Nanobody designs against a LysR family regulator

The target was a regulatory helix-turn-helix LysR family protein from Pasteurellaceae.

Target sequence: MQKTDELRTIVSFIQASQAGSFTQAAEVLGLTPAAVSKNVSTLEKSLGVRLFNRTTRSLSLTNEGKQFAEQAKIAVELLTQASENLRQANIAPCQRPIATS

Starting nanobody, numbered sequentially: QVQLVESGGGLVQPGGSLRLSCAASGITLSFATAGWYRQAPGKQRELVARSILSLGTDYADSVKGRFTISRDNDKSTVYLQMNSLKPEDTAVYYCNIKGAIKSEGRVIDSWGQGTQVTVSS

Predicted complex (target, then binder):
């Protein structure tokens, strides 16, 4: 089972859209540029649309890419906040420090 | 420019806890990769924990279940909660932030100066 493939493809797409470059997105993510490009292509195949225009000089979003990027960024931020709310129990257990006034 | 300041290190007994903080200025964390690395004397720097675009986290096997990375993107701060500390956790801990700036065609790859964590009885 490829339990992280879909998330990895979405994260790769978001970072590539932010950076405007597969190479720079790869640097941020700790991946190779080929891996980022493959992840984006996998996402495009899964959705049945192109998200980037494939020019020789620059990376730009298609109309579908712009719409998806906007919604994907919102979804990522919501998931992040939900995850961080759960992590708060590990950062500062309030029952002990409250006694320090 | 981007500056990273770590804090929260110190001396602690085995089994104790520490919370490291990394305050980042000059960069927005929302879509950056943030991480904690450590380096013990005579060893190479190693990944401890990494938060990728606020979605995924990676932990070194030696710290899973004991350490938790988190972030507060509004305060541009990354945290490492370290519980059940062991002597082998003794090291200098470094914060790292990577993010892309599209308008300049470059990646920010910034490191803090480090904070010492010492676990000894």
């Amino acid at each position: 089972m490829q339990k992280t493939d879909e998330l990895r493809t979405i994260v790769s797409f978001i970072q590539a859209s932010q950076a405007g470059s597969f190479t720079q997105a790869a640097e941020v993510l700790g991946l190779t540029p080929a891996a980022v490009s493959k992840n984006v292509s996998t996402l495009e195949k899964s959705l049945g649309v192109r998200l980037f225009n494939r020019t020789t000089r620059s990376l730009s979003l298609t109309n579908e890419g712009k719409q998806f990027a906007e919604q994907a960024k919102i979804a990522v931020e919501l998931l992040t906040q939900a995850s961080e709310n759960l992590r708060q129990a590990n950062i500062a257990p309030c029952q002990r420090p409250i006694a320090t006034s | 420019q981007v500056q990273l300041v770590e804090s929260g290190g110190g001396l602690v007994q085995p089994g104790g806890s520490l919370r490291l903080s990394c305050a980042a200025s000059g960069i927005t964390l929302s879509f950056a990769t943030a991480g904690w690395y450590r380096q013990a004397p005579g060893k190479q720097r190693e990944l401890v924990a990494r938060s990728i675009l606020s979605l995924g986290t990676d932990y070194a096997d030696s710290v899973k279940g004991r350490f938790t990375i988190s972030r507060d993107n509004d305060k541009s701060t990354v945290y490492l909660q370290m519980n059940s500390l062991k002597p082998e956790d003794t090291a200098v801990y470094y914060c790292n932030i990577k993010g892309a700036i599209k308008s300049e065609g470059r990646v920010i790859d910034s490191w803090g100066q480090g904070t010492q964590v010492t676990v000894s009885s």

All structures and changes in binding were computed, and none was measured.

(1) With F31->L and T33->V in CDR1 and T57->A in CDR2, binding was predicted to be poorer. In the starting design, F31 lay against target I14, Q18, K73 and V76, T33 hydrogen-bonded to the backbone of target V28, and T57 grazed target R87. Valine lacks the hydroxyl for such a bond, but the variant could not be placed reliably, leaving the cause uncertain. The starting design remained the template, the best design so far.

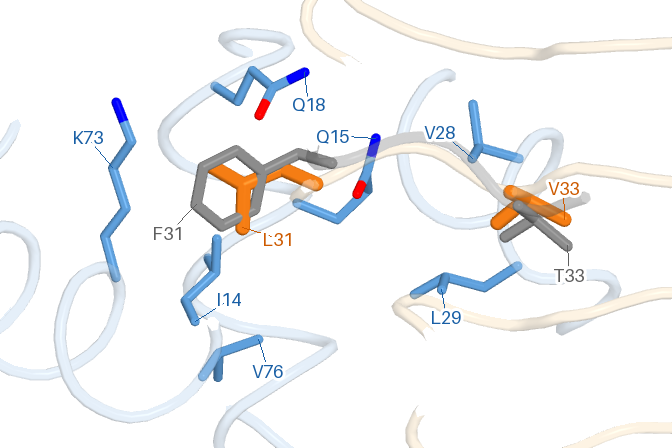
F31->L and T33->V near target I14, Q18, V28 and K73, with old side chains gray, new ones orange and target residues blue. Each close-up shows one of several predicted models, with close polar atoms joined by dashes; only those that persist from model to model count as bonds in the text.

(2) L53->R in CDR2 was a predicted regression from the template. The leucine had rested on target V11 and L29, a nonpolar surface probably ill suited to a charged group. No reliable complex emerged, and leucine was retained.

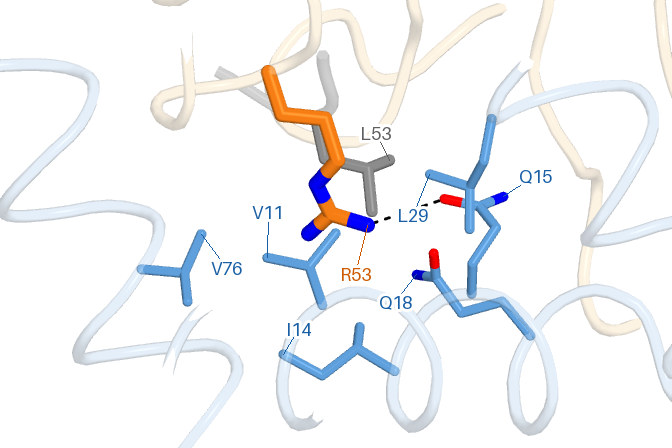
L53->R near target V11, I14 and L29.

(3) The binder with I52->L and T57->D in CDR2 and K102->Y in CDR3 underperformed the template in the prediction. The original residues had only brushed the target, at L29, R87 and S17/Q18 respectively. Those light contacts did not explain the loss, the variant's placement was uncertain, and the mutations were dropped.

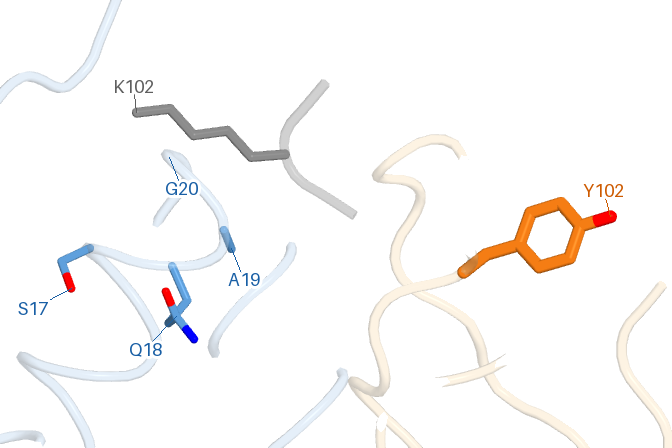
K102->Y, laid onto the earlier design's pose, near target S17, Q18 and A19.

(4) Given F31->H in CDR1 and A100->V and R106->T in CDR3, the binder was expected to bind worse. Histidine put a more polar ring where F31 had met target I14 and V76, while A100 had touched target A19 and R106 had skimmed target Q24. Without a dependable model, no single mutation could be blamed, and none was kept.

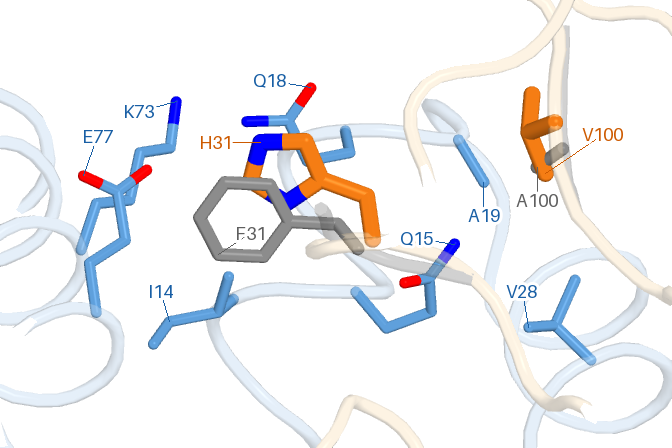
F31->H and A100->V near target I14, Q18, A19 and K73.

(5) For F31->L in CDR1 with A100->I and G105->R in CDR3, predicted binding went up. Whereas alanine had reached only target A19, I100 also contacted Q15, Q18 and V28, plausibly filling unused space. L31 covered less surface than phenylalanine, but its backbone hydrogen-bonded to target Q15. R105 kept the backbone bond to target Q24 and added contact with A19. The mutations, whose contributions were not separated, formed the new template.

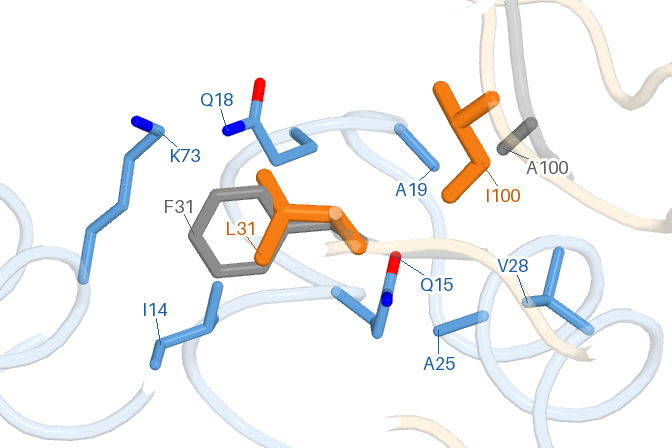
F31->L and A100->I near target Q15, Q18, A19, V28 and K73.

(6) With S30->R in CDR1 and G56->L in CDR2, binding was predicted to be better. A hydrogen bond from S30 to target E77 became a salt bridge, and L56 settled against target L7, R8 and V11, where glycine had made no lasting contact. Binder D58 also paired with target R8, while binder L53 and K98 reached target V76 and V28, respectively. Both charge pairing and nonpolar burial may have helped, and both mutations were carried forward.

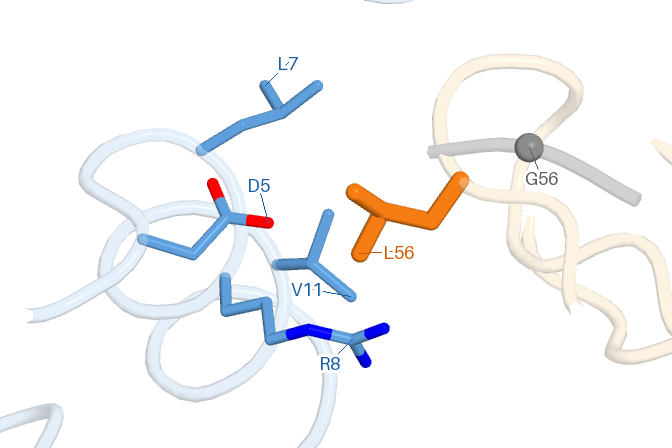
G56->L near target L7, R8 and V11.

(7) L31->S, L55->I and R105->S, in CDR1, CDR2 and CDR3 respectively, amounted to a predicted regression. I55 preserved the contacts with target L7, V76 and L79, and S105 the backbone bond to target Q24. Serine 31, however, lost target I14 and Q18 and the bond to Q15, and binder I100 parted from Q15 and Q18. This loosening probably outweighed new hydrogen bonds to target R8 and E84. The template stood.

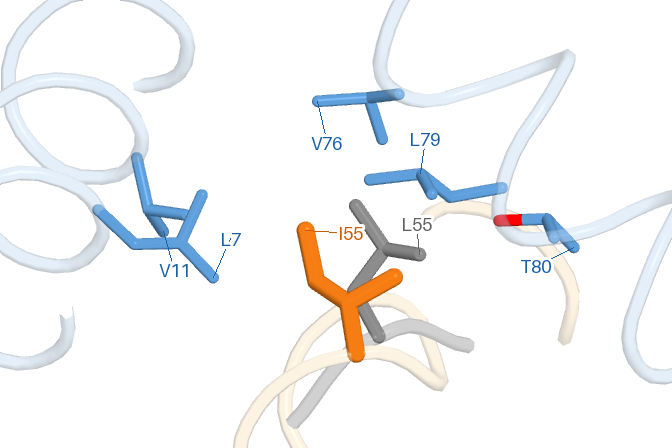
L55->I near target L7, V76 and L79.

(8) The binder with R30->S, L56->G and I100->P fell far short of the template in predicted binding. The two reversions removed the salt bridge to target E77 and the cover over target L7, R8 and V11, while proline in CDR3 retained only target Q18. The binder shifted, and its L53 lost target V11, V76 and T80. The combination was discarded.

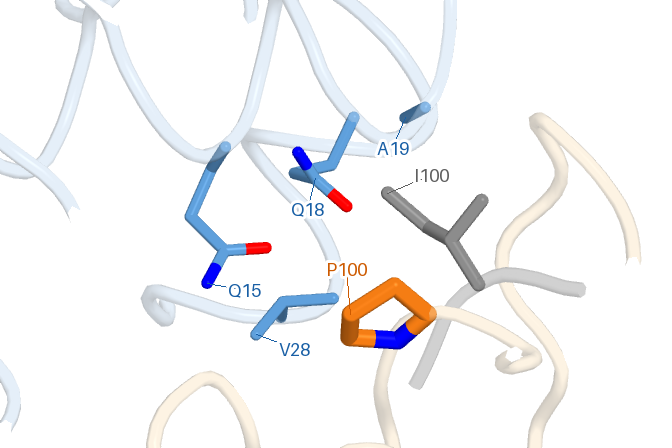
I100->P near target Q15, Q18, A19 and V28.

(9) Given T33->H in CDR1 and K98->R in CDR3, the binder was expected to bind worse. H33 reached target L29 and bonded to Q15, and R98 bonded to the backbone of target E27. However, the bonds from binder T33 to target V28 and from binder L31 to target Q15 disappeared. The new bonds apparently did not compensate, and neither mutation was kept.

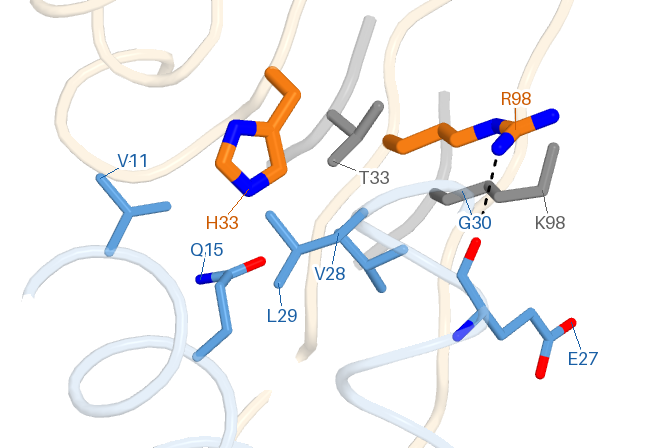
T33->H and K98->R near target Q15, E27, V28 and L29.

(10) For T33->G alone, predicted binding went down. Glycine gave up the hydrogen bond to the target V28 backbone and most contact with that residue. Binder I52 gained target L29, but the R30 salt bridge to target E77 and the I100 contact with target Q15 were lost. Threonine, which may have steadied the neighboring loops, was retained.

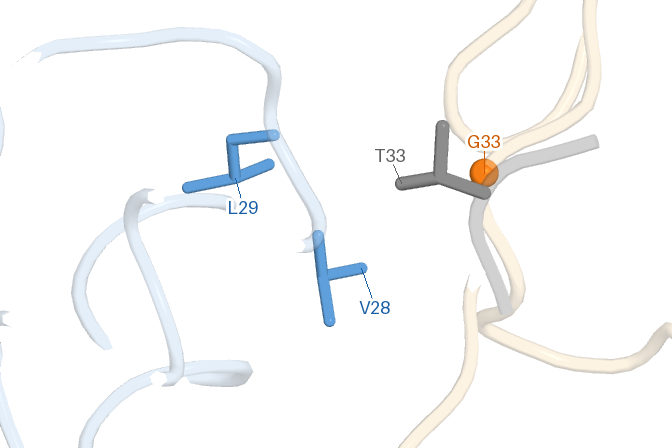
T33->G near target V28 and L29.

(11) With S54->G in CDR2, binding was predicted to be better. Serine had pressed against target T80, whereas glycine only skimmed T80 and R87, and neighboring binder L53 gained contact with target Q15. Removing the side chain may have let the loop seat more comfortably, although the contacts did not establish this. The design became the template.

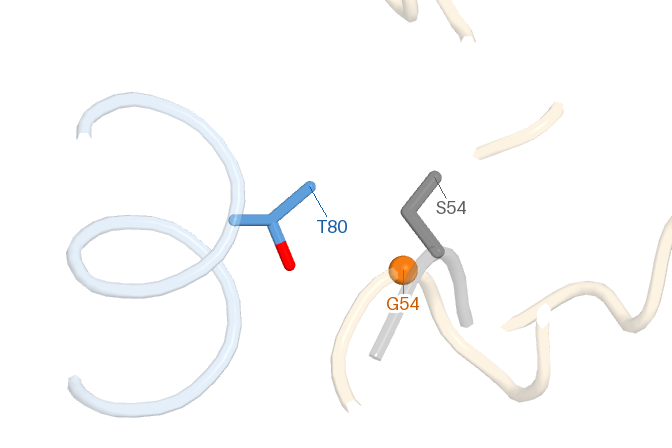
S54->G beside target T80.

(12) I100->K in CDR3 was predicted to be a large regression. Isoleucine had nestled among target Q15, Q18, A19 and V28, but lysine merely brushed Q18. Binder R105 also lost a bond to the target A19 backbone, and framework Q81 lost target I91. This single mutation suggested that the site favored a branched nonpolar side chain over a long charged one. Isoleucine stayed.

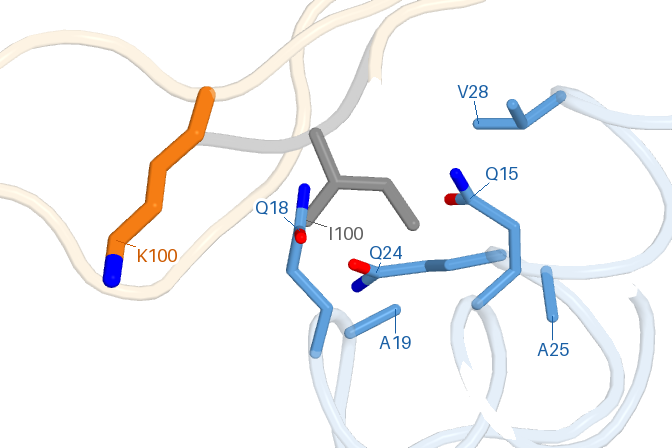
I100->K near target Q15, Q18, A19 and V28.

(13) The binder with L53->M and D58->E in CDR2 and G99->K in CDR3 was predicted to outbind the template. Methionine kept leucine's contacts with target V11 and Q15 and the backbone bond to T80, and added I14 and V76. E58 maintained the salt bridge to target R8, K99 touched target V28 as lightly as glycine had, and binder R105 lost its bond to target A19. A better fit of the flexible methionine was a plausible explanation, though not tested alone. All three mutations were adopted.

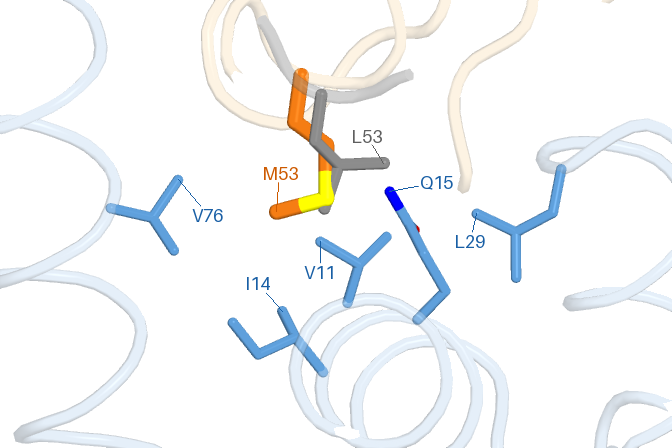
L53->M near target V11, I14, Q15 and V76.

(14) Given T57->S in CDR2, the binder was expected to bind about as well as before. A faint contact with target R87 vanished, and binder L31 lost target Q18. At target E84, hydrogen bonds from framework N73 replaced one from framework R71. These changes may have offset each other, and the template was unchanged.

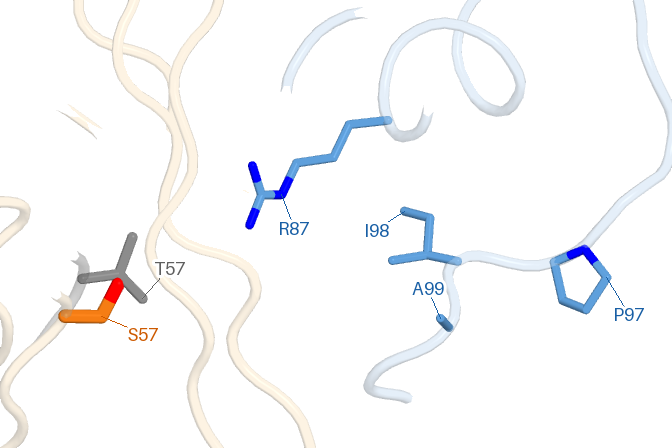
T57->S near target R87.

(15) For L56->I in CDR2 with K98->N and I100->T in CDR3, predicted binding went down. I56 kept target L7 and R8 and added V11, and N98 still met target V28. T100 hydrogen-bonded to target Q15 but no longer reached V28, so reduced nonpolar contact there was a possible cause. None of the mutations was retained.

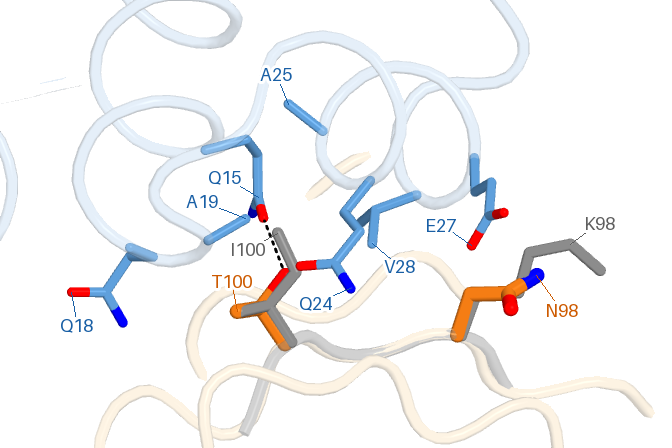
I100->T and K98->N near target Q15, Q18, A19 and V28.

(16) With R30->H and L31->I in CDR1 and R50->G in CDR2, binding was predicted to be poorer. Histidine, shorter and mostly uncharged, lost the salt bridge to target E77. I31 held target Q15 and Q18 but lost K73, and G50 gave up a slight contact with target L29. The missing charge pair may have mattered most, and the template was kept.

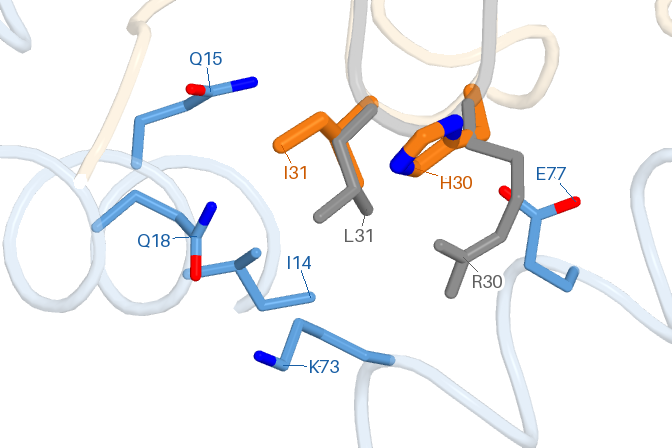
L31->I and R30->H near target Q15, Q18, K73 and E77.

(17) T33->F in CDR1 was a predicted regression from the template. The ring spread across target V11, Q15, V28 and L29, and binder I52 gained V11, but the hydrogen bond to the V28 backbone was lost. Broader contact apparently could not replace that bond, which valine, histidine and glycine had also been unable to supply. Threonine remained.

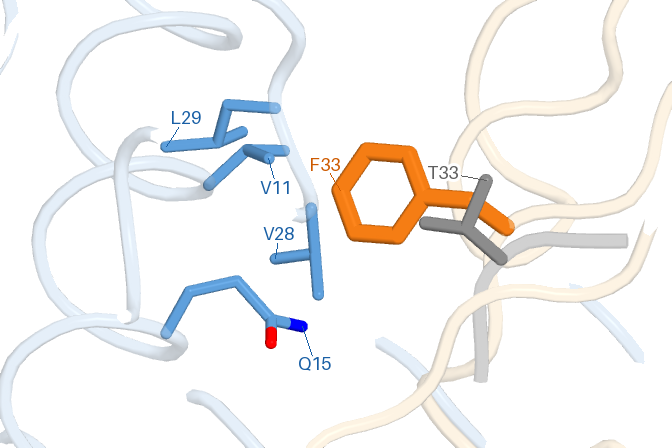
T33->F near target V11, Q15, V28 and L29.

(18) The binder with L56->G and T57->S in CDR2 and I100->E in CDR3 was predicted to underperform the template by a wide margin, and no credible complex was obtained. T57->S alone had been neutral, which pointed to losing the leucine against target L7 and R8, placing a charge beside target A19 and V28, or both. The mutations were rejected.

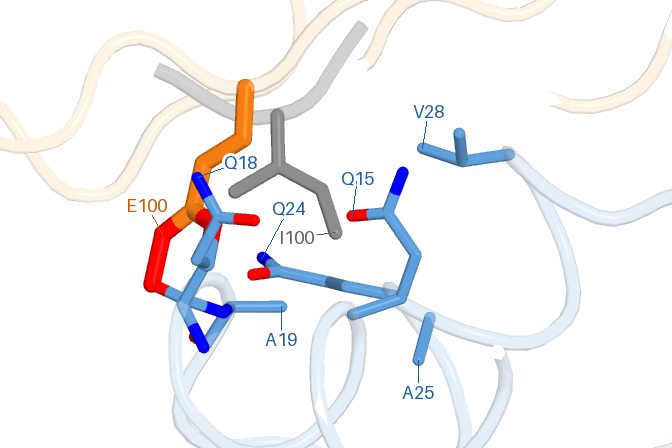
I100->E near target Q15, Q18, A19 and V28.

Design 13 was the best overall, with a confidently modelled interface and far better predicted binding than the start. It carried S30->R, F31->L, L53->M, S54->G, G56->L, D58->E, G99->K, A100->I and G105->R.

Final sequence: QVQLVESGGGLVQPGGSLRLSCAASGITLRLATAGWYRQAPGKQRELVARSIMGLLTEYADSVKGRFTISRDNDKSTVYLQMNSLKPEDTAVYYCNIKKIIKSERRVIDSWGQGTQVTVSS

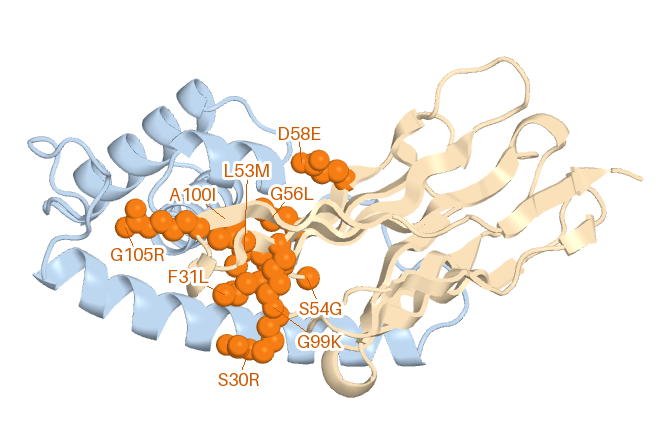
The final complex, with the target pale blue, the binder pale orange and side chains that differ from the start as orange spheres.

The predictions favored nonpolar binder side chains along the target's helices: isoleucine at 100 among Q15, Q18, A19 and V28, leucine at 31 beside Q18 and K73, methionine at 53 against V11, I14 and V76, and leucines at 55 and 56 around L7. Polar contacts completed the interface, with binder R30 paired to target E77, an acidic residue at 58 paired to target R8, and threonine at 33 bonded to the target V28 backbone. Glycine was preferred to serine at binder position 54. The predictions argued against arginine at 53, a charge at 100, and either removing or enlarging the side chain at 33. Designs with proline or threonine at 100, or without arginine at 30 or leucine at 56, also fared worse once those positions had been filled, though always alongside other mutations.